The target is an SCP2 domain-containing protein from Mycobacterium.

Target sequence: MHGGDVARAVTAPWELPERDMLLVLRGLMQFGSGSAYLRAGLSPHTDICAAIDVPEARPYVIHVHAGTAEFRVRRPGDRPDAVLRAPASTLALLLYQRIGPLTAARKGLRTVGGRRPWRALKLQSCFEPI

Starting binder sequence: SLIRRVKGIAGAVYENIFLARLIRRNPEISREARREILRRIKRFIDRLMRRFIKVLESMSPEERAKVAALAEKLYKAVKKFNEEFAEELQ

All structures and outcomes here are computed predictions, with no experimental check.

## Step 1: I29R and R40D

The starting binder is the first template. Its loop residue Ile29 packs on target Pro13, while Arg40, in helix 2, lies against target Ile130 and near the like charge of Arg98.

The pair ranks far worse, and the model finds no reliable pose. An aspartate near Arg98 looks attractive on charge alone, but lost packing at either position may outweigh that.

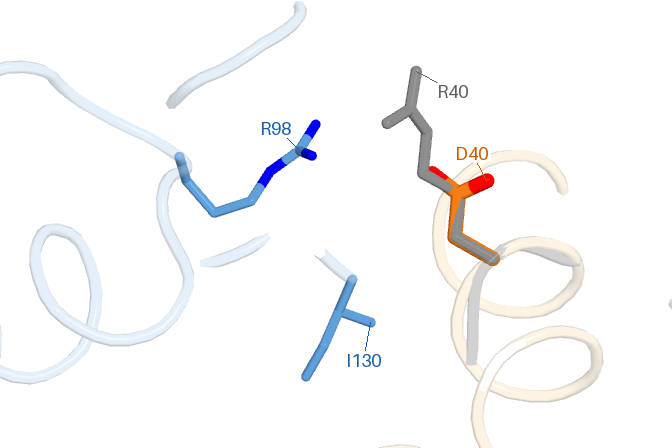
R40D on the template's pose near target Arg98 and Ile130, with the old side chain gray, the new one orange and target residues blue. In every panel, a dashed line is a polar contact in that particular model; the text goes by what most predictions agree on, which may be fewer bonds.

## Step 2: E15D, N26Q and I41L

Binder Glu15, in helix 1, packs on target Leu28 and Phe31 and hydrogen-bonds to Ser33 and Tyr37. The binder's Asn26 rests on target Leu16, and its Ile41 grazes Ile130.

Predicted affinity falls sharply, leaving the binder's placement uncertain. All three mutations are conservative, but even one methylene more or less can misplace a polar group.

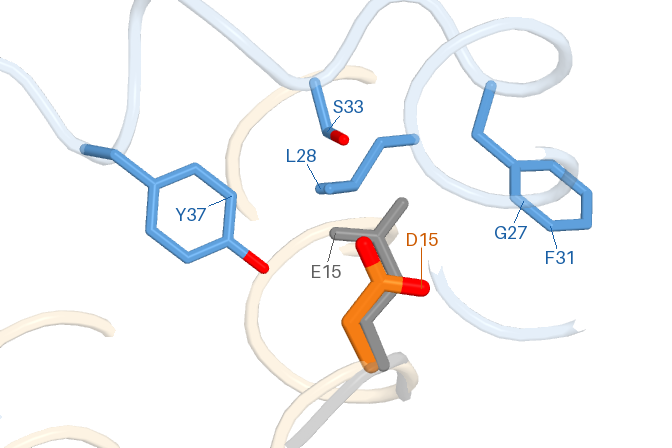
E15D on the template's pose, with target Leu28, Phe31, Ser33 and Tyr37.

## Step 3: L22D and R51Q

Leu22, in binder helix 1, packs against target Leu16 and Asp20. Arg51, in helix 2, lies on target Ala36 and hydrogen-bonds to its backbone.

This variant underperforms badly in silico and has no dependable pose. Aspartate would put a negative charge beside target Asp20, and glutamine may not reach Ala36. Either could be responsible.

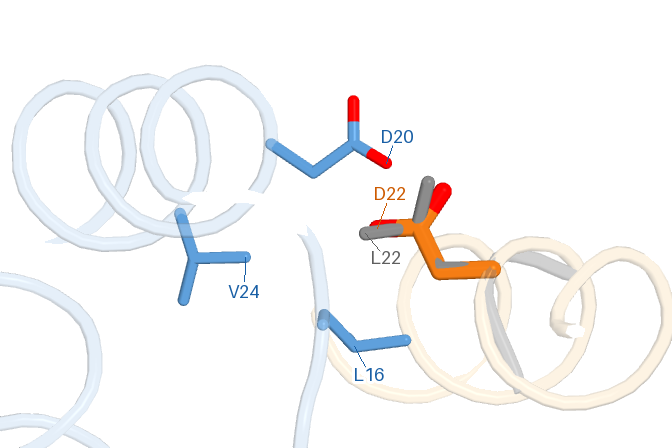
L22D on the template's pose, with target Leu16, Asp20 and Val24.

## Step 4: N16S and F18Q

Both mutations lie in binder helix 1, where Asn16 hydrogen-bonds to target Tyr37 and Phe18 covers target Leu23 and Val24.

The modelled interaction gets much weaker, with no clear docking arrangement. Serine may be too short for the hydrogen bond, and glutamine is probably a poor cover for two aliphatic side chains.

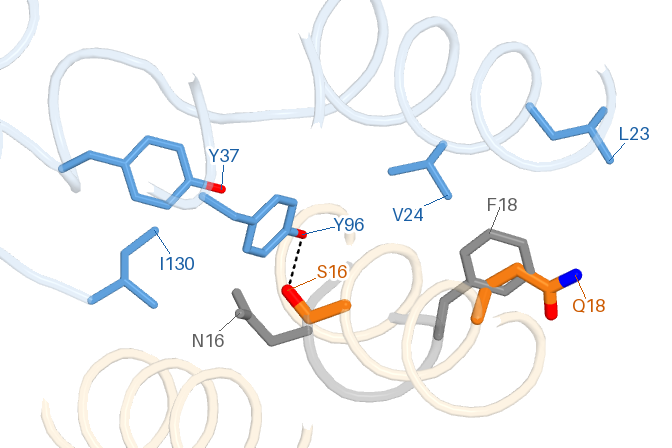
F18Q and N16S, with target Leu23, Val24, Tyr37 and Tyr96.

## Step 5: E15D and I41V

These mutations shorten binder Glu15, which hydrogen-bonds to target Ser33 and Tyr37, and Ile41, which only brushes target Ile130.

Together they are predicted to diminish binding greatly, and the pose is unresolved. Sharing E15D with step 2 makes aspartate a suspect, but both variants also alter Ile41.

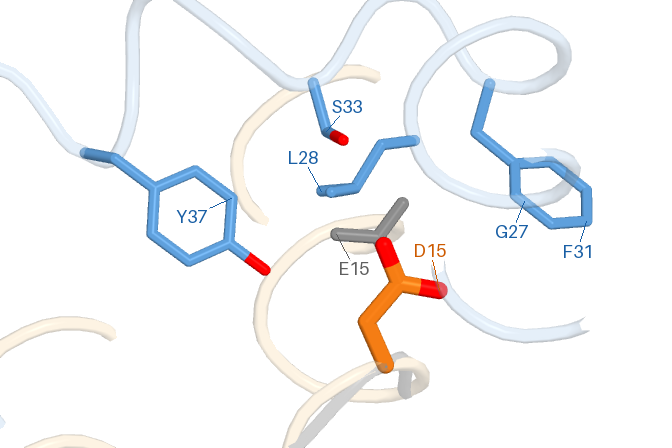
E15D on the template's pose, beside target Gly27, Leu28, Ser33 and Tyr37.

## Step 6: I9L, E28R and I29M

Ile9, in binder helix 1, makes only glancing contact with target Ala36. In the binder's loop, Glu28 has no steady partner and Ile29 sits on target Pro13.

The trio outperforms the template in silico and replaces it. Leu9 now packs on target Ala36, Met29 lies against Trp14, and Arg28 lightly touches the target's Glu15. Flexible methionine may suit the broad indole ring, and arginine is a better charge match for a glutamate, though the credit cannot be divided among the three.

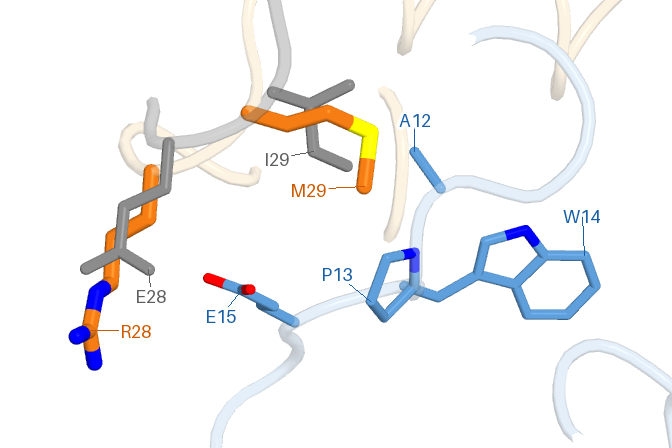
I29M and E28R, with target Ala12, Pro13, Trp14 and Glu15.

## Step 7: L19V, L22W and I41F

In the new template, Leu19 packs on target Trp14 and Tyr96, Leu22 meets target Leu16 and Asp20, and Ile41 skims Ile130.

Predicted affinity drops steeply, and the model cannot place the binder with confidence. All three positions stay hydrophobic, so shape is the likely issue: valine may fall short of the target's rings, while the new aromatics may crowd their surroundings.

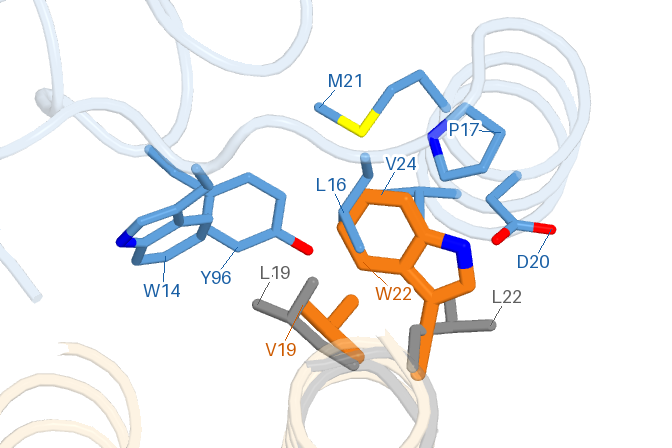
L22W and L19V on the template's pose, with target Trp14, Leu16, Asp20 and Tyr96.

## Step 8: N16Q, F44Y and L48V

Binder Asn16 hydrogen-bonds to target Tyr37. From helix 2, Phe44 packs on that same tyrosine and on Glu128 and Ile130, while Leu48 just reaches target Ala36.

The result ranks much worse and yields no trustworthy pose. A longer amide and an added hydroxyl could each disturb the fit around Tyr37, and valine is less favorable than leucine in a helix.

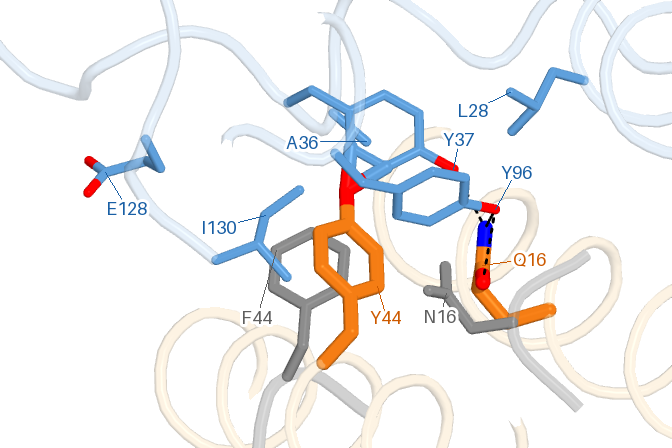
F44Y and N16Q, with target Tyr37, Tyr96, Glu128 and Ile130.

## Step 9: L9A, E15L and L22I

Along binder helix 1, Leu9 contacts target Ala36, Glu15 packs on Leu28 and bonds to Ser33 and Tyr37, and Leu22 touches Leu16 and Asp20.

A large loss of binding is predicted, with no settled pose. Leucine at position 15 cannot form side-chain hydrogen bonds, alanine offers less packing surface, and isoleucine branches closer to the backbone. Any of these may contribute.

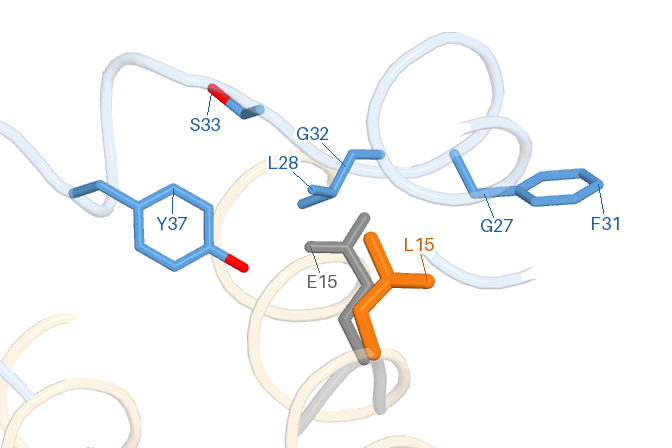
E15L, with target Leu28, Phe31, Ser33 and Tyr37.

## Step 10: R40F and F44T

The template's Arg40 hydrogen-bonds to the backbone of target Val10 and packs on Val10 and Ile130, still close to Arg98. One helical turn away, binder Phe44 contacts target Tyr37, Glu128 and Ile130.

The modelled interaction weakens greatly. The binder adopts a different pose, with Phe40 against target Trp14, Leu93, Tyr96 and Arg98, and Thr44 only grazing Tyr37, Tyr96 and Ile130. The new aromatic contacts apparently do not repay what the old arrangement supplied.

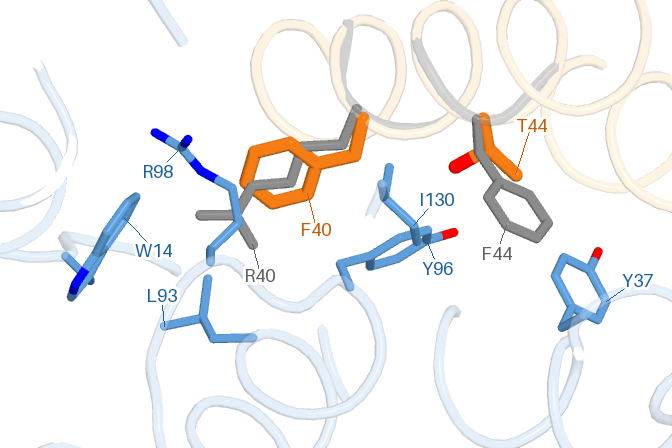
R40F and F44T, with the old binder laid onto the new pose near target Trp14, Tyr37, Tyr96 and Arg98.

## Step 11: L19W and R40W

Tryptophan replaces both binder Leu19, which lies on target Trp14 and Tyr96, and Arg40, which contacts target Val10 and Ile130.

In silico, this design underperforms by a wide margin. The pose shifts: Trp19 packs on target Val24, Gly27 and Phe31 and hydrogen-bonds to Tyr96, while Trp40 meets Leu16, Leu93, Tyr96 and Arg98. The rings may be too bulky for the original fit, and finding new partners does not guarantee a better interface.

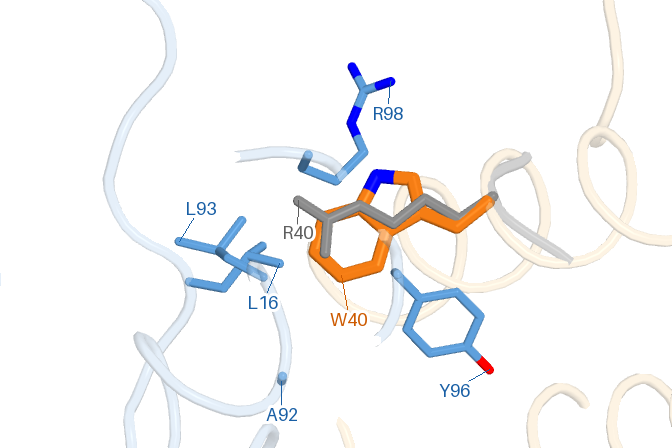
R40W, with the old binder laid onto the new pose near target Leu16, Leu93, Tyr96 and Arg98.

## Step 12: G8F, E36K and R40P

Binder Gly8 sits in light contact with target Gly32, Ser33 and Ala36. The binder's Glu36 and Arg40 both pack on target Val10, with Arg40 also bonding to its backbone.

The variant ranks far below the template and lacks a credible pose. Proline tends to disrupt a helix, and phenylalanine may not fit where glycine approaches the target. The effect of the charge reversal cannot be separated out.

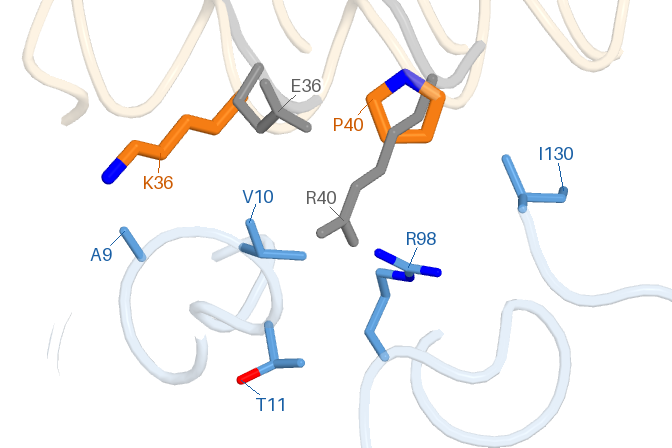
R40P and E36K on the template's pose, with target Val10, Thr11, Arg98 and Ile130.

## Step 13: L22F and E36M

Leu22 is the binder's contact with target Leu16 and Asp20, and Glu36 leans on target Val10.

Predicted affinity falls a long way, and no convincing pose emerges. Every variant that replaces Leu22, whether with a charged, branched or aromatic residue, has now fared poorly. That suggests a close fit for leucine, although each carries other mutations.

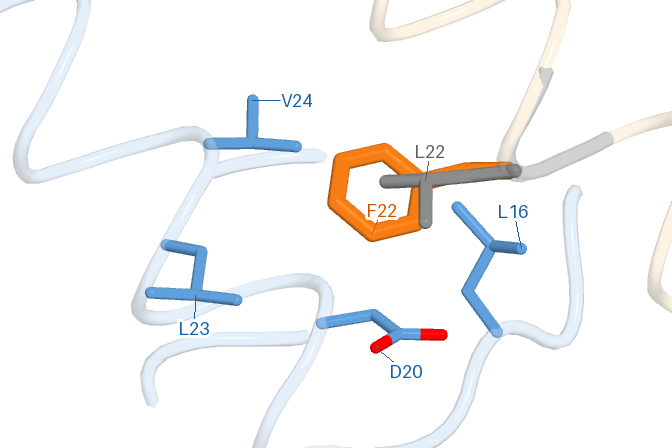
L22F on the template's pose, with target Leu16, Asp20, Leu23 and Val24.

## Step 14: I23W, N26R and R40F

Binder Ile23 packs on target Trp14 and Leu16. Asn26 also touches Leu16 and hydrogen-bonds to the backbone of target Glu15, while Arg40 bonds to that of Val10.

These mutations are predicted to diminish binding severely, leaving the docking uncertain. They replace two residues that bond to the target's backbone and add bulk beside Trp14, so both polar fit and packing may suffer.

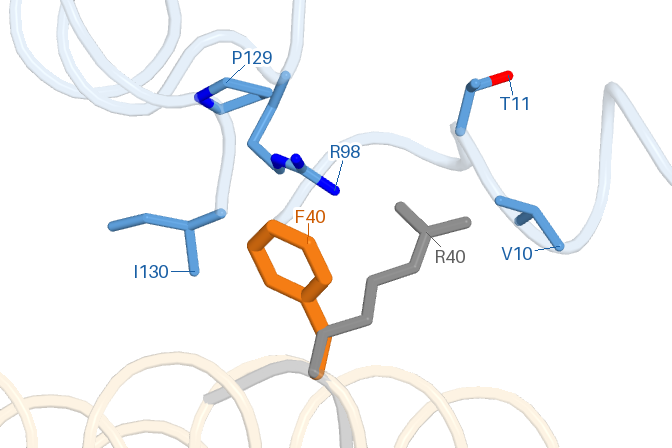
R40F on the template's pose, with target Val10, Arg98, Pro129 and Ile130.

## Step 15: V13A and E15N

Binder Val13 has no lasting target contact. Glu15, on the same helix, packs on target Leu28 and hydrogen-bonds to Ser33 and Tyr37.

The ranking is about unchanged, so the template stays. Ala13 likewise has no steady partner, while Asn15 hydrogen-bonds to target Tyr96, perhaps offsetting the lost bonds. Asparagine is as short as aspartate, so if E15D is harmful, length alone is unlikely to be why. The amide is neutral and can donate a hydrogen bond.

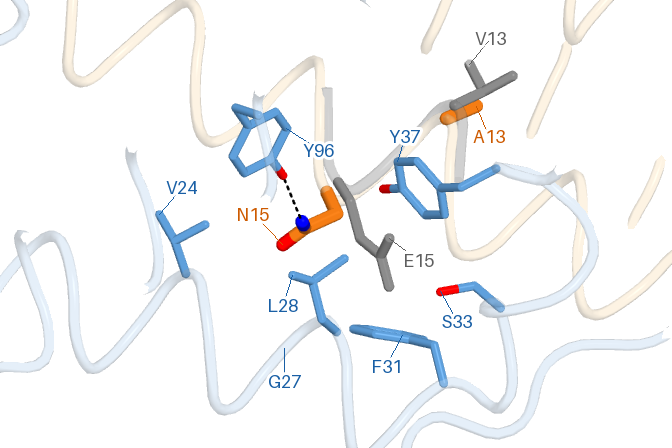
E15N and V13A, with target Leu28, Ser33, Tyr37 and Tyr96.

## Step 16: A12M, F18N and F44L

The binder's Ala12 and Phe44 both pack on target Tyr37, with Phe44 extending to Glu128 and Ile130. Its Phe18 rests on target Leu23 and Val24.

The modelled interaction becomes far weaker, without a well-defined pose. Two aromatic rings are removed at once, and methionine may be too long for the space alanine occupies.

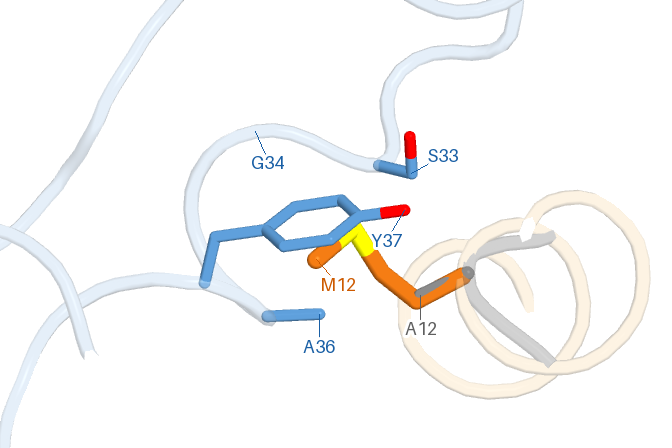
A12M on the template's pose, with target Ser33, Gly34, Ala36 and Tyr37.

## Step 17: L9I, R28H and F44M

Binder Leu9 packs on target Ala36, Arg28 brushes the target's Glu15, and Phe44 spans target Tyr37, Glu128 and Ile130.

This combination ranks much worse. Ile9 only skims Ala36, His28 has no steady contact, and Met44 keeps Tyr37 and Ile130 but loses Glu128. Elsewhere, binder Arg47 gains a hydrogen bond to the backbone of target Pro129, and Leu48 packs on Ala36. Thinner packing may contribute, but these modest shifts do not explain so large a drop.

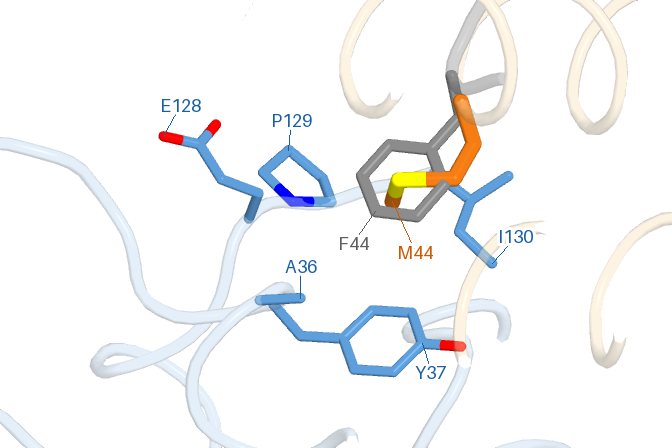
F44M, with target Tyr37, Glu128, Pro129 and Ile130.

## Step 18: E15N and I37D

The template's Glu15 packs on target Leu28 and bonds to Ser33 and Tyr37. Its Ile37, in helix 2, packs against target Trp14.

Predicted affinity rises, and this variant becomes the template. Asp37 hydrogen-bonds to target Trp14 and forms a salt bridge with Arg98, while Asn15 packs on Gly27 and bonds to Tyr96. Binder Asn16 also gains a bond to Tyr96, and Arg47 packs on target Glu128.

Because E15N with V13A made little difference, I37D is the likelier source of the gain, though it is never tested alone. Its carboxylate can satisfy both the indole NH and a positive charge that also lies near binder Arg40.

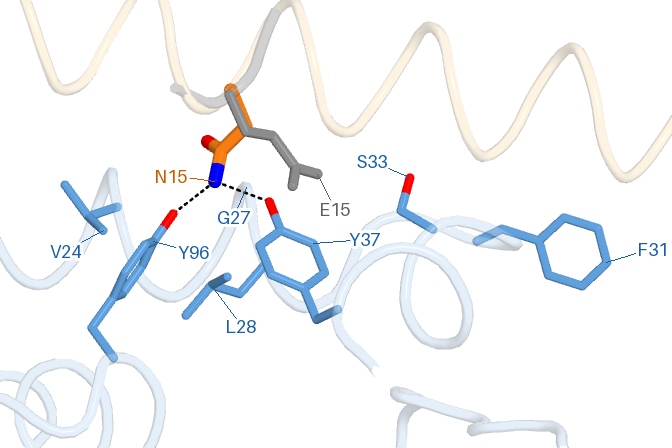
E15N, with target Gly27, Leu28, Tyr37 and Tyr96.

## The resulting design

The template from step 18 is the best overall. It carries I9L, E15N, E28R, I29M and I37D, ranks better than the starting binder, and has a confidently predicted interface.

Final sequence: SLIRRVKGLAGAVYNNIFLARLIRRNPRMSREARREDLRRIKRFIDRLMRRFIKVLESMSPEERAKVAALAEKLYKAVKKFNEEFAEELQ

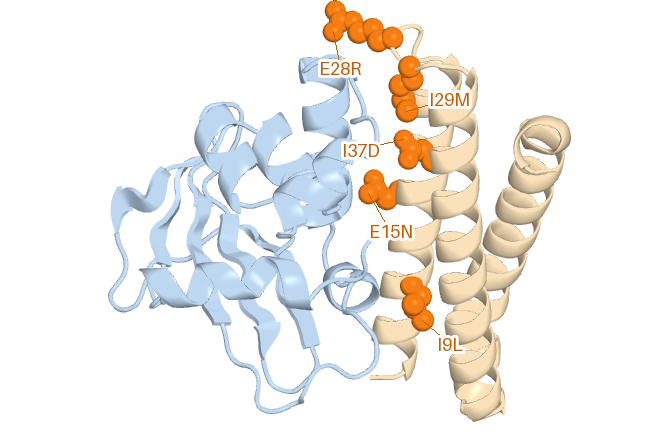
The final complex, with the target pale blue, the binder pale orange and the mutated side chains as orange spheres.

## What this target wants

The predictions favor closely fitted hydrophobic side chains along binder helix 1: Leu9 on target Ala36, a small Ala12 on Tyr37, Phe18 on Leu23, and Leu22 on Leu16. Binder Leu19, Ile23 and the loop's Met29 gather around target Trp14. On helix 2, they favor Phe44 against target Tyr37, Glu128 and Ile130.

The favored polar residues have specific partners. Binder Asn15 and Asn16 bond to target Tyr96, with Asn16 also reaching Tyr37, and Asp37 engages Trp14 and Arg98. Binder Arg47 pairs with target Glu128, and Arg51 bonds to the backbone of Ala36. Arg40 appears worth keeping despite its like-charged neighbor.

The predictions disfavor variants that put bulky residues at binder positions 8, 12, 19, 22, 23 or 40, polar ones at 18, or aspartate or leucine at 15, and those that replace Leu22 or Phe44. Since every mutation comes with others, these are patterns across variants rather than isolated effects.